# Mutating a minibinder against a Pseudonocardia SCP2 domain

The target was an SCP2 domain-containing protein from Pseudonocardia: MSGIPYLTQEWLDMSTAVMEPMPPCPGATFVMQCVMTQAPGGGDVVFHRVFDDGRLLRSVLAAHEAPDVVLWSTYDDSILHLTGGLPEKEAFRSGRIRPEGDVALLRTLTPLSRSAEYLAAVDEIARRTDFSAPSQHA

The starting design was an 89-residue minibinder: MEKYSLFAYFDKDDVTFHLYDKKKELLLIANWKDGKERGFKNYMYEESEEEKKLIEKFKEKAREAYEELKEEIEEMPEDDFDFYNVDVE

The target site combined hydrophobic residues (Phe92, Pro99, Val103 and Leu106) with many positive ones (Lys89, Arg93, Arg98, Arg107 and Arg114), and the binder met it with strands and loops. All structures and binding effects here are model predictions, so experiments might show something different. Each mutant was compared with the parent sequence, the best design up to that point.

## Phenylalanine 7 to histidine, phenylalanine 81 to methionine

Changing phenylalanine 7 to histidine and phenylalanine 81 to methionine was predicted to be very harmful. The binder's Phe7, in strand 1, had rested on target Pro99 and Val103, and its loop residue Phe81 on target Glu88 and Thr110. The mutant could not be placed reliably, leaving its contacts unknown.

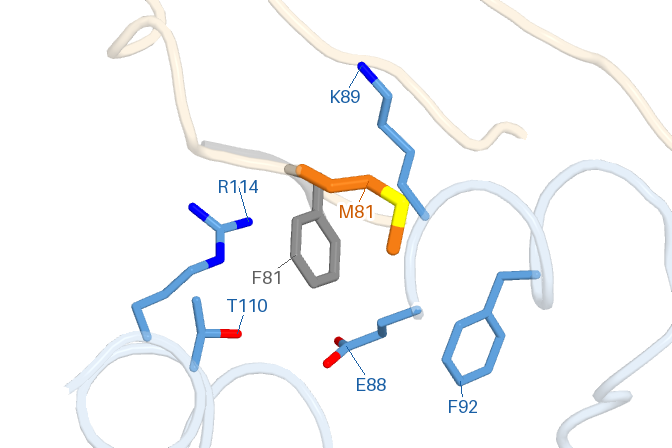
Phenylalanine 81 to methionine, with the old side chain gray, the new one orange, and target Glu88, Lys89, Phe92, Thr110 and Arg114 blue. Throughout, dashed lines are the polar contacts of just the one model drawn; the text follows the consensus of the predictions, so the two can differ.

## Glutamate 72 to threonine, aspartate 79 to tyrosine

Predicted affinity fell steeply with glutamate 72 to threonine and aspartate 79 to tyrosine. Glu72, in the binder's helix, had no stable contact, while loop residue Asp79 had made a backbone hydrogen bond to target Arg114. No dependable binding arrangement emerged, so the cause remained unclear.

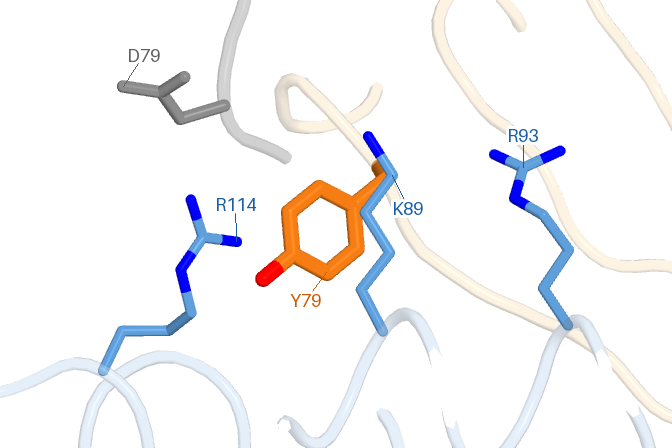
Aspartate 79 to tyrosine, overlaid on the parent's pose, with target Lys89, Arg93 and Arg114.

## Leucine 26 to valine

Leucine 26 to valine made the modelled interaction much stronger. The leucine, in a binder loop, had never engaged the target consistently, whereas valine nestled against target Gly95 and Arg98. Its compact, branched shape may suit the surface formed by a glycine and an arginine's hydrocarbon stem. This mutant became the parent sequence.

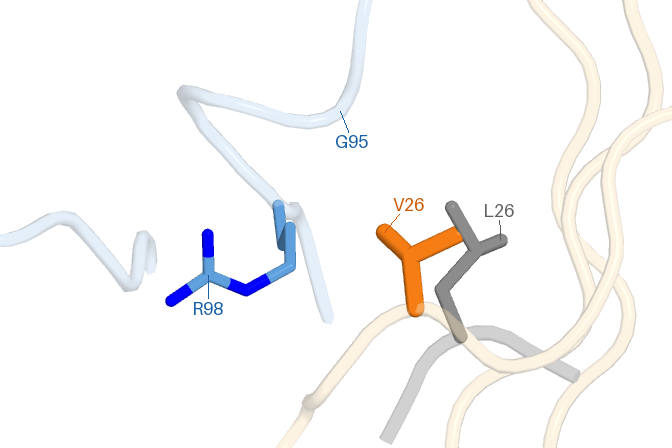
Leucine 26 to valine, with target Gly95 and Arg98.

## Glutamate 25 to arginine

In the same loop, glutamate 25 to arginine lowered predicted affinity. Glutamate had grazed target Arg98, and its replacement found no lasting contact. Repulsion between the two arginines is a plausible reason.

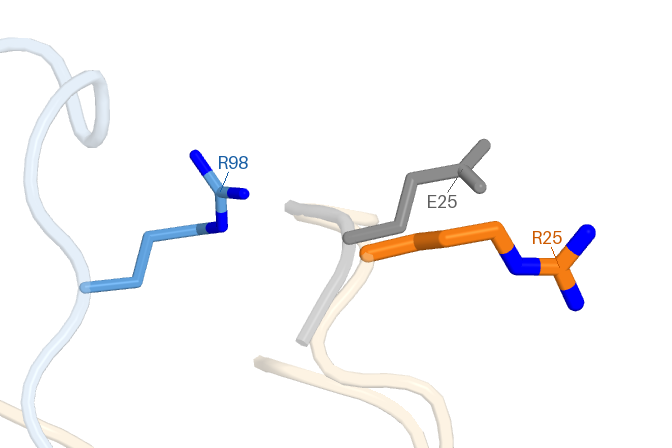
Glutamate 25 to arginine, with target Arg98.

## Glutamate 72 to phenylalanine

The modelled interaction got far weaker with glutamate 72 to phenylalanine. The binder's helix lost a faint contact with target Arg107, although binder Phe81 settled against target Arg114. Losing a negative charge near an arginine may have mattered, but the contacts hardly explain so large a drop.

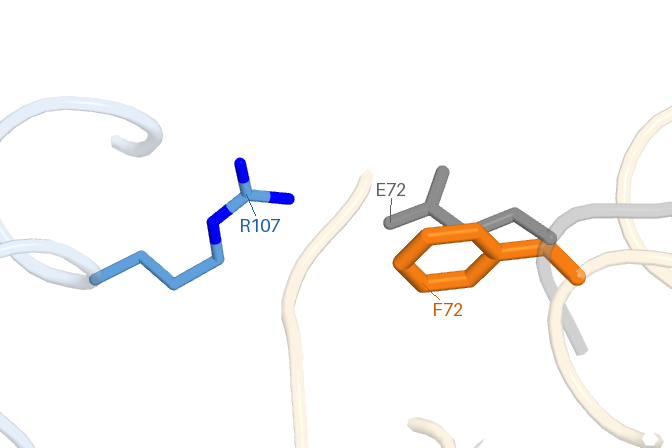
Glutamate 72 to phenylalanine, with target Arg107.

## Phenylalanine 81 to tryptophan, phenylalanine 83 to isoleucine

Together, phenylalanine 81 to tryptophan and phenylalanine 83 to isoleucine cut predicted affinity sharply. Where Phe81 had only skimmed the target, tryptophan lay against Glu88, Lys89, Phe92 and Arg114. In binder strand 5, however, isoleucine kept target Phe92 and Val103 but lost Leu106, and binder Asn85 let go of target Gly101 and Val103. The extra loop contacts apparently could not offset a poorer fit along the strand.

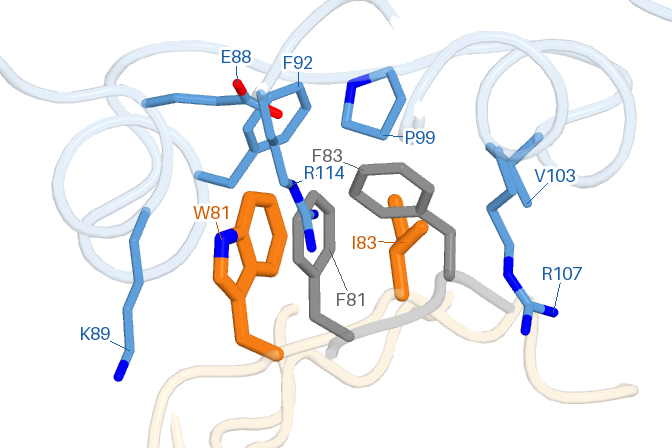
Phenylalanine 81 to tryptophan and phenylalanine 83 to isoleucine, with target residues including Glu88, Phe92, Val103 and Arg114.

## Aspartate 14 to valine, glutamate 25 to aspartate

Aspartate 14 to valine with glutamate 25 to aspartate was predicted to do considerable harm. Valine erased a salt bridge from binder strand 2 to target Arg93, while Asp25 brushed target Arg98 as before. The binder's Tyr9, Asp79 and Asn85 also lost contacts. The missing salt bridge is the likelier cause, though it was not tested alone.

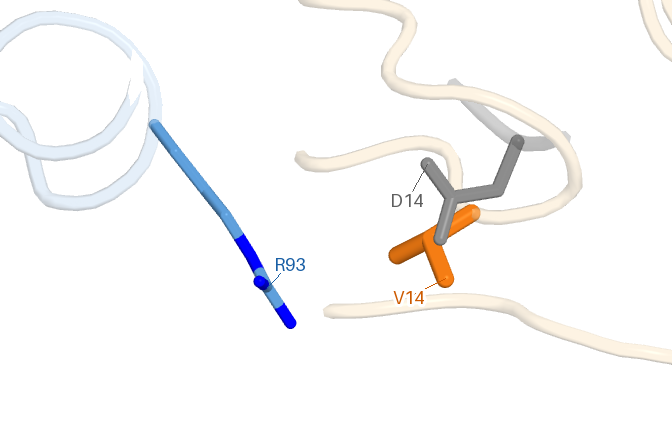
Aspartate 14 to valine, with target Arg93.

## Histidine 18 to tyrosine, phenylalanine 83 to methionine

A large fall in predicted affinity followed histidine 18 to tyrosine and phenylalanine 83 to methionine. In binder strand 2, tyrosine kept histidine's hold on target Arg93, reached Gly95 and added a hydrogen bond to the Phe92 backbone. Methionine still met target Phe92, Val103 and Leu106, but binder Asn85 lost its hydrogen bond to target Gly101. These contacts explain little of the decline.

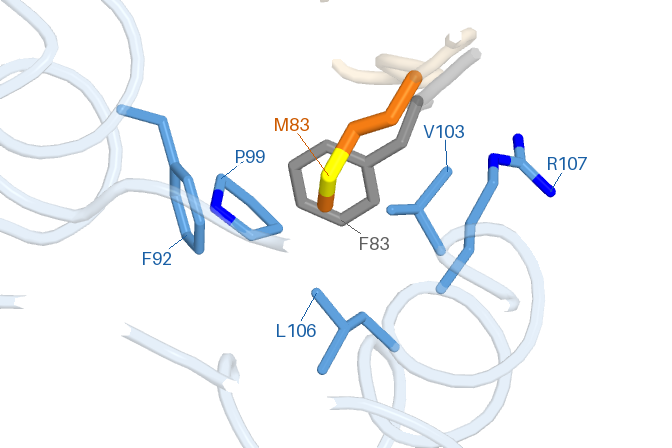
Phenylalanine 83 to methionine, with target Phe92, Pro99, Val103, Leu106 and Arg107.

## Phenylalanine 7 to tryptophan, valine 26 to glutamate

Phenylalanine 7 to tryptophan and valine 26 to glutamate greatly weakened the modelled interaction. Tryptophan retained target Val103 but lost Pro99, and glutamate traded valine's snug fit for glancing contacts with target Ser94 and Gly95. Binder Asn85 also disengaged. Either disturbed hydrophobic contact could have been responsible.

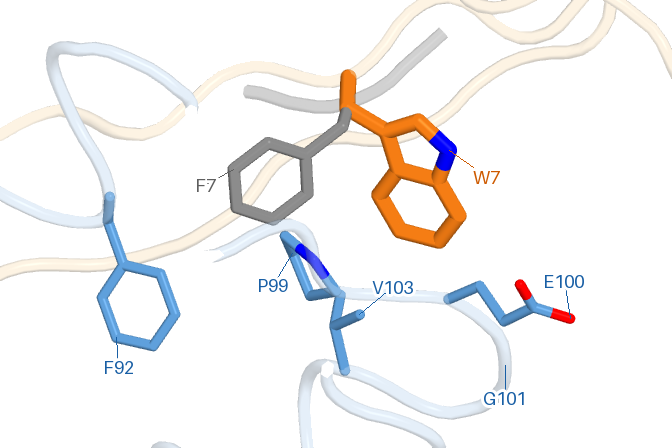
Phenylalanine 7 to tryptophan, with target Phe92, Pro99, Glu100, Gly101 and Val103.

## Phenylalanine 7 to methionine, glutamate 72 to aspartate

Predicted affinity dropped heavily with phenylalanine 7 to methionine and glutamate 72 to aspartate. Methionine held target Pro99 but not Val103, and the shorter aspartate no longer reached target Arg107. Binder Asn85 again lost its hydrogen bond. Both mutations preserved general chemical character, suggesting that shape or reach mattered too.

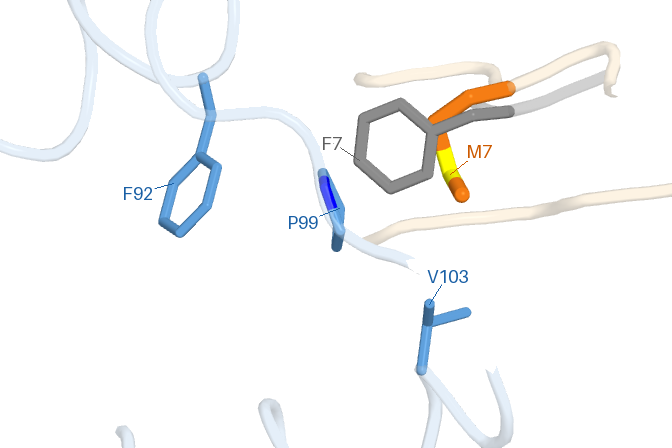
Phenylalanine 7 to methionine, with target Phe92, Pro99 and Val103.

## Lysine 24 to leucine, phenylalanine 81 to lysine

The pairing of lysine 24 to leucine and phenylalanine 81 to lysine was predicted to be severely harmful. In a binder loop, Lys24 had leaned on target Trp72 and formed a salt bridge with Glu100, while Phe81 had lightly touched target Glu88, Thr110 and Arg114. Lys81 may have been repelled by that arginine, but the mutant's placement was too uncertain to tell.

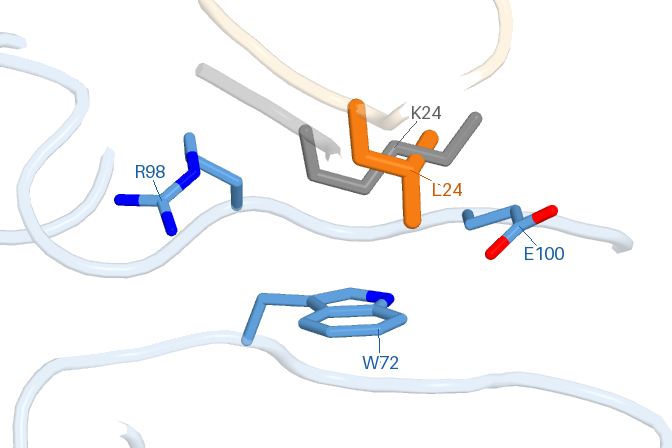
Lysine 24 to leucine, with target Trp72, Arg98 and Glu100.

## Asparagine 31 to tyrosine, phenylalanine 83 to methionine

With asparagine 31 to tyrosine and phenylalanine 83 to methionine, the modelled interaction got weaker. Position 31, in binder strand 3, only grazed target Arg93 before and after, and methionine kept phenylalanine's partners. The contacts offered no explanation.

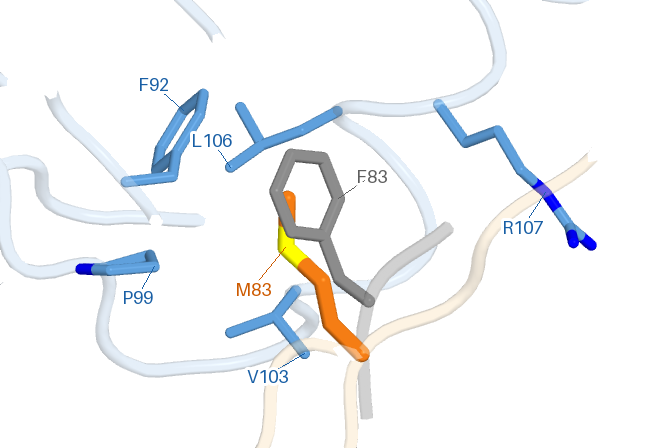
Phenylalanine 83 to methionine, with target Phe92, Pro99, Val103, Leu106 and Arg107.

## Aspartate 14 to glutamate, tyrosine 20 to phenylalanine

Predicted affinity rose with aspartate 14 to glutamate and tyrosine 20 to phenylalanine, both in binder strand 2. Glu14 exchanged the salt bridge to target Arg93 for packing and a backbone hydrogen bond. Without its hydroxyl, the ring at 20 reached target Pro99 as well as Arg98. Binder Tyr9 and His18 gained hydrogen bonds to target Arg93 and Phe92, respectively, suggesting a better-seated sheet. Neither mutation could be credited alone, and both entered the parent sequence.

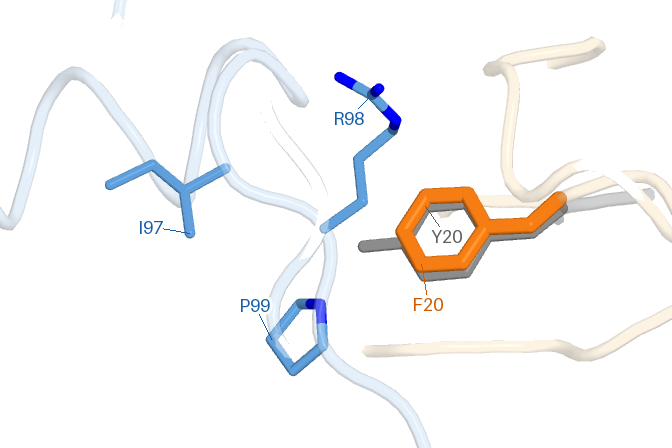
Tyrosine 20 to phenylalanine, with target Ile97, Arg98 and Pro99.

## Phenylalanine 83 to methionine

On its own, phenylalanine 83 to methionine was predicted to be strongly harmful. In this parent, the ring had covered target Phe92, Val103, Leu106 and Arg107. Methionine missed Arg107, binder Asp80 switched its salt bridge from that arginine to target Arg114, and the newly gained hydrogen bonds of binder Tyr9 and His18 vanished. A flexible chain probably braces this patch less well than a flat ring.

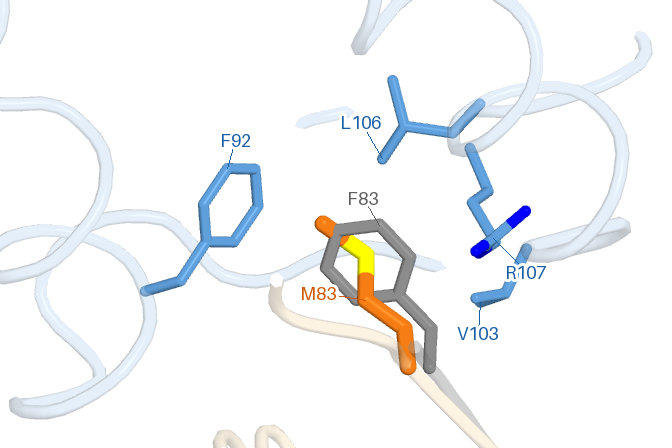
Phenylalanine 83 to methionine, with target Phe92, Val103, Leu106 and Arg107.

## Lysine 24 to methionine, aspartate 82 to alanine

Lysine 24 to methionine with aspartate 82 to alanine was predicted to be helpful. Methionine gave up the salt bridge to target Glu100 but still lay against it and Trp72, kept a backbone hydrogen bond to Arg98 and added packing there. Alanine, in binder strand 5, reduced a salt bridge with target Arg107 to a light touch, and binder Phe20 lost target Pro99. Exposed salt bridges often contribute little, so nonpolar packing may have outweighed them. Both mutations joined the parent sequence.

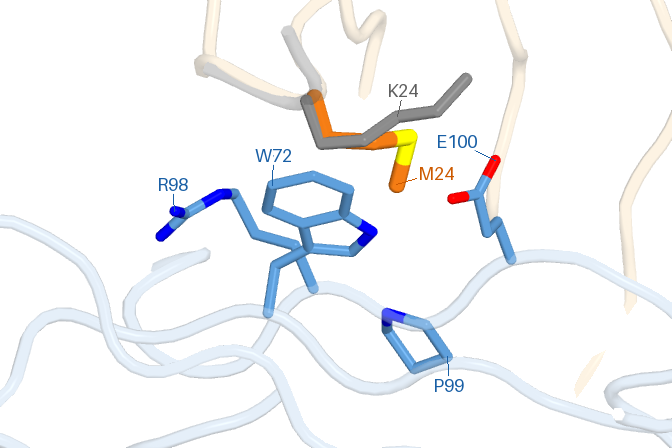
Lysine 24 to methionine, with target Trp72, Arg98, Pro99 and Glu100.

## Phenylalanine 83 to tryptophan

Phenylalanine 83 to tryptophan left predicted affinity about the same. The larger ring still covered target Phe92, Val103, Leu106 and Arg107, consistent with a preference for aromatics. Binder Phe7 lost target Val103, however, and binder Phe81 lost a backbone hydrogen bond to target Arg107. The parent sequence was retained.

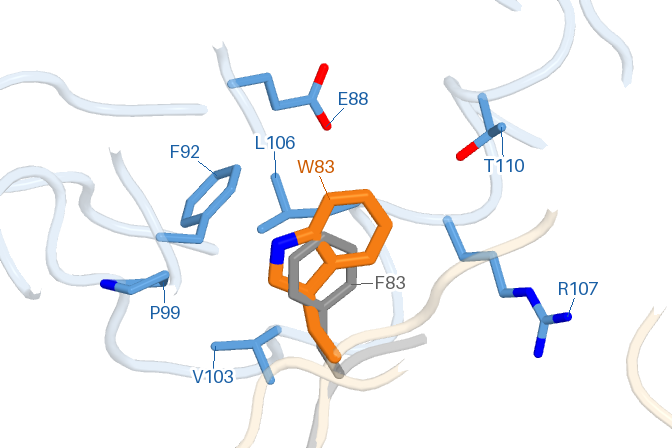
Phenylalanine 83 to tryptophan, with target residues including Phe92, Val103, Leu106 and Arg107.

## Glutamate 25 to threonine, asparagine 85 to arginine

Glutamate 25 to threonine and asparagine 85 to arginine were together predicted to be harmless, with no clear gain. Threonine dropped the marginal contact with target Arg98. In binder strand 5, arginine lost the hydrogen bond to target Gly101 but kept Val103 and reached Glu100, perhaps an even trade. Neither mutation was kept.

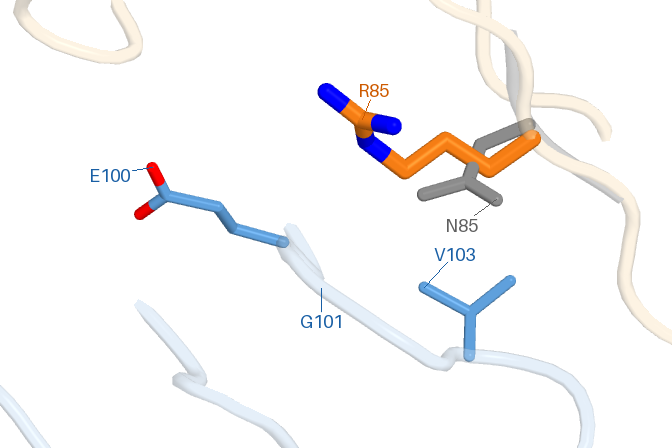
Asparagine 85 to arginine, with target Glu100, Gly101 and Val103.

## What this target wants from a binder

The best design carried leucine 26 to valine, aspartate 14 to glutamate, tyrosine 20 to phenylalanine, lysine 24 to methionine and aspartate 82 to alanine. Its interface was modelled with confidence, and its predicted affinity was far above that of the starting design.

Its sequence was: MEKYSLFAYFDKDEVTFHLFDKKMEVLLIANWKDGKERGFKNYMYEESEEEKKLIEKFKEKAREAYEELKEEIEEMPEDDFAFYNVDVE

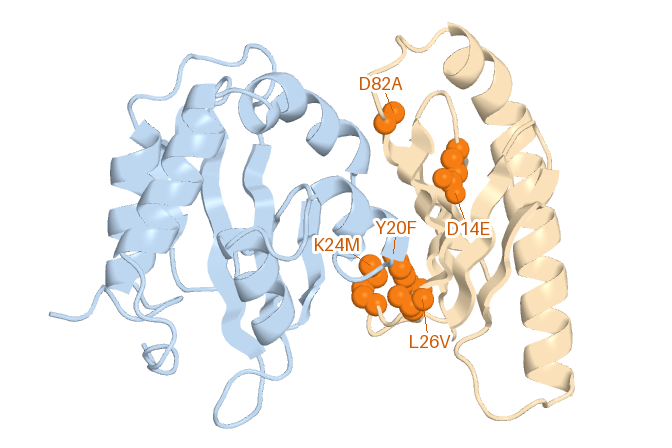
The final complex, with the target pale blue, the binder pale orange and the mutated side chains as orange spheres.

The predictions favored aromatic rings over the target's hydrophobic patch: phenylalanine at binder position 7 against Pro99 and Val103, and phenylalanine or tryptophan at 83 against Phe92, Val103 and Leu106. Around target Arg98 they favored nonpolar binder residues, most clearly Val26, with Phe20 and Met24 each supported as part of a pair. Target Arg93 was held by the binder's Tyr9, Asp11, Glu14, Thr16 and His18, suggesting a need for acidic and hydrogen-bonding residues there. The binder loop from Asp79 to Phe81 engaged target Arg107, Thr110 and Arg114, while the salt bridges from binder positions 24 and 82 appeared dispensable.

The predictions argued against methionine at binder position 83, arginine at 25 and phenylalanine at 72. Replacing Phe7 or Phe81, or putting valine at 14 or glutamate at 26, also fared badly, though always alongside another mutation. Overall, they favored keeping the central rings and the polar network around target Arg93 while adding well-fitting nonpolar contacts near target Arg98.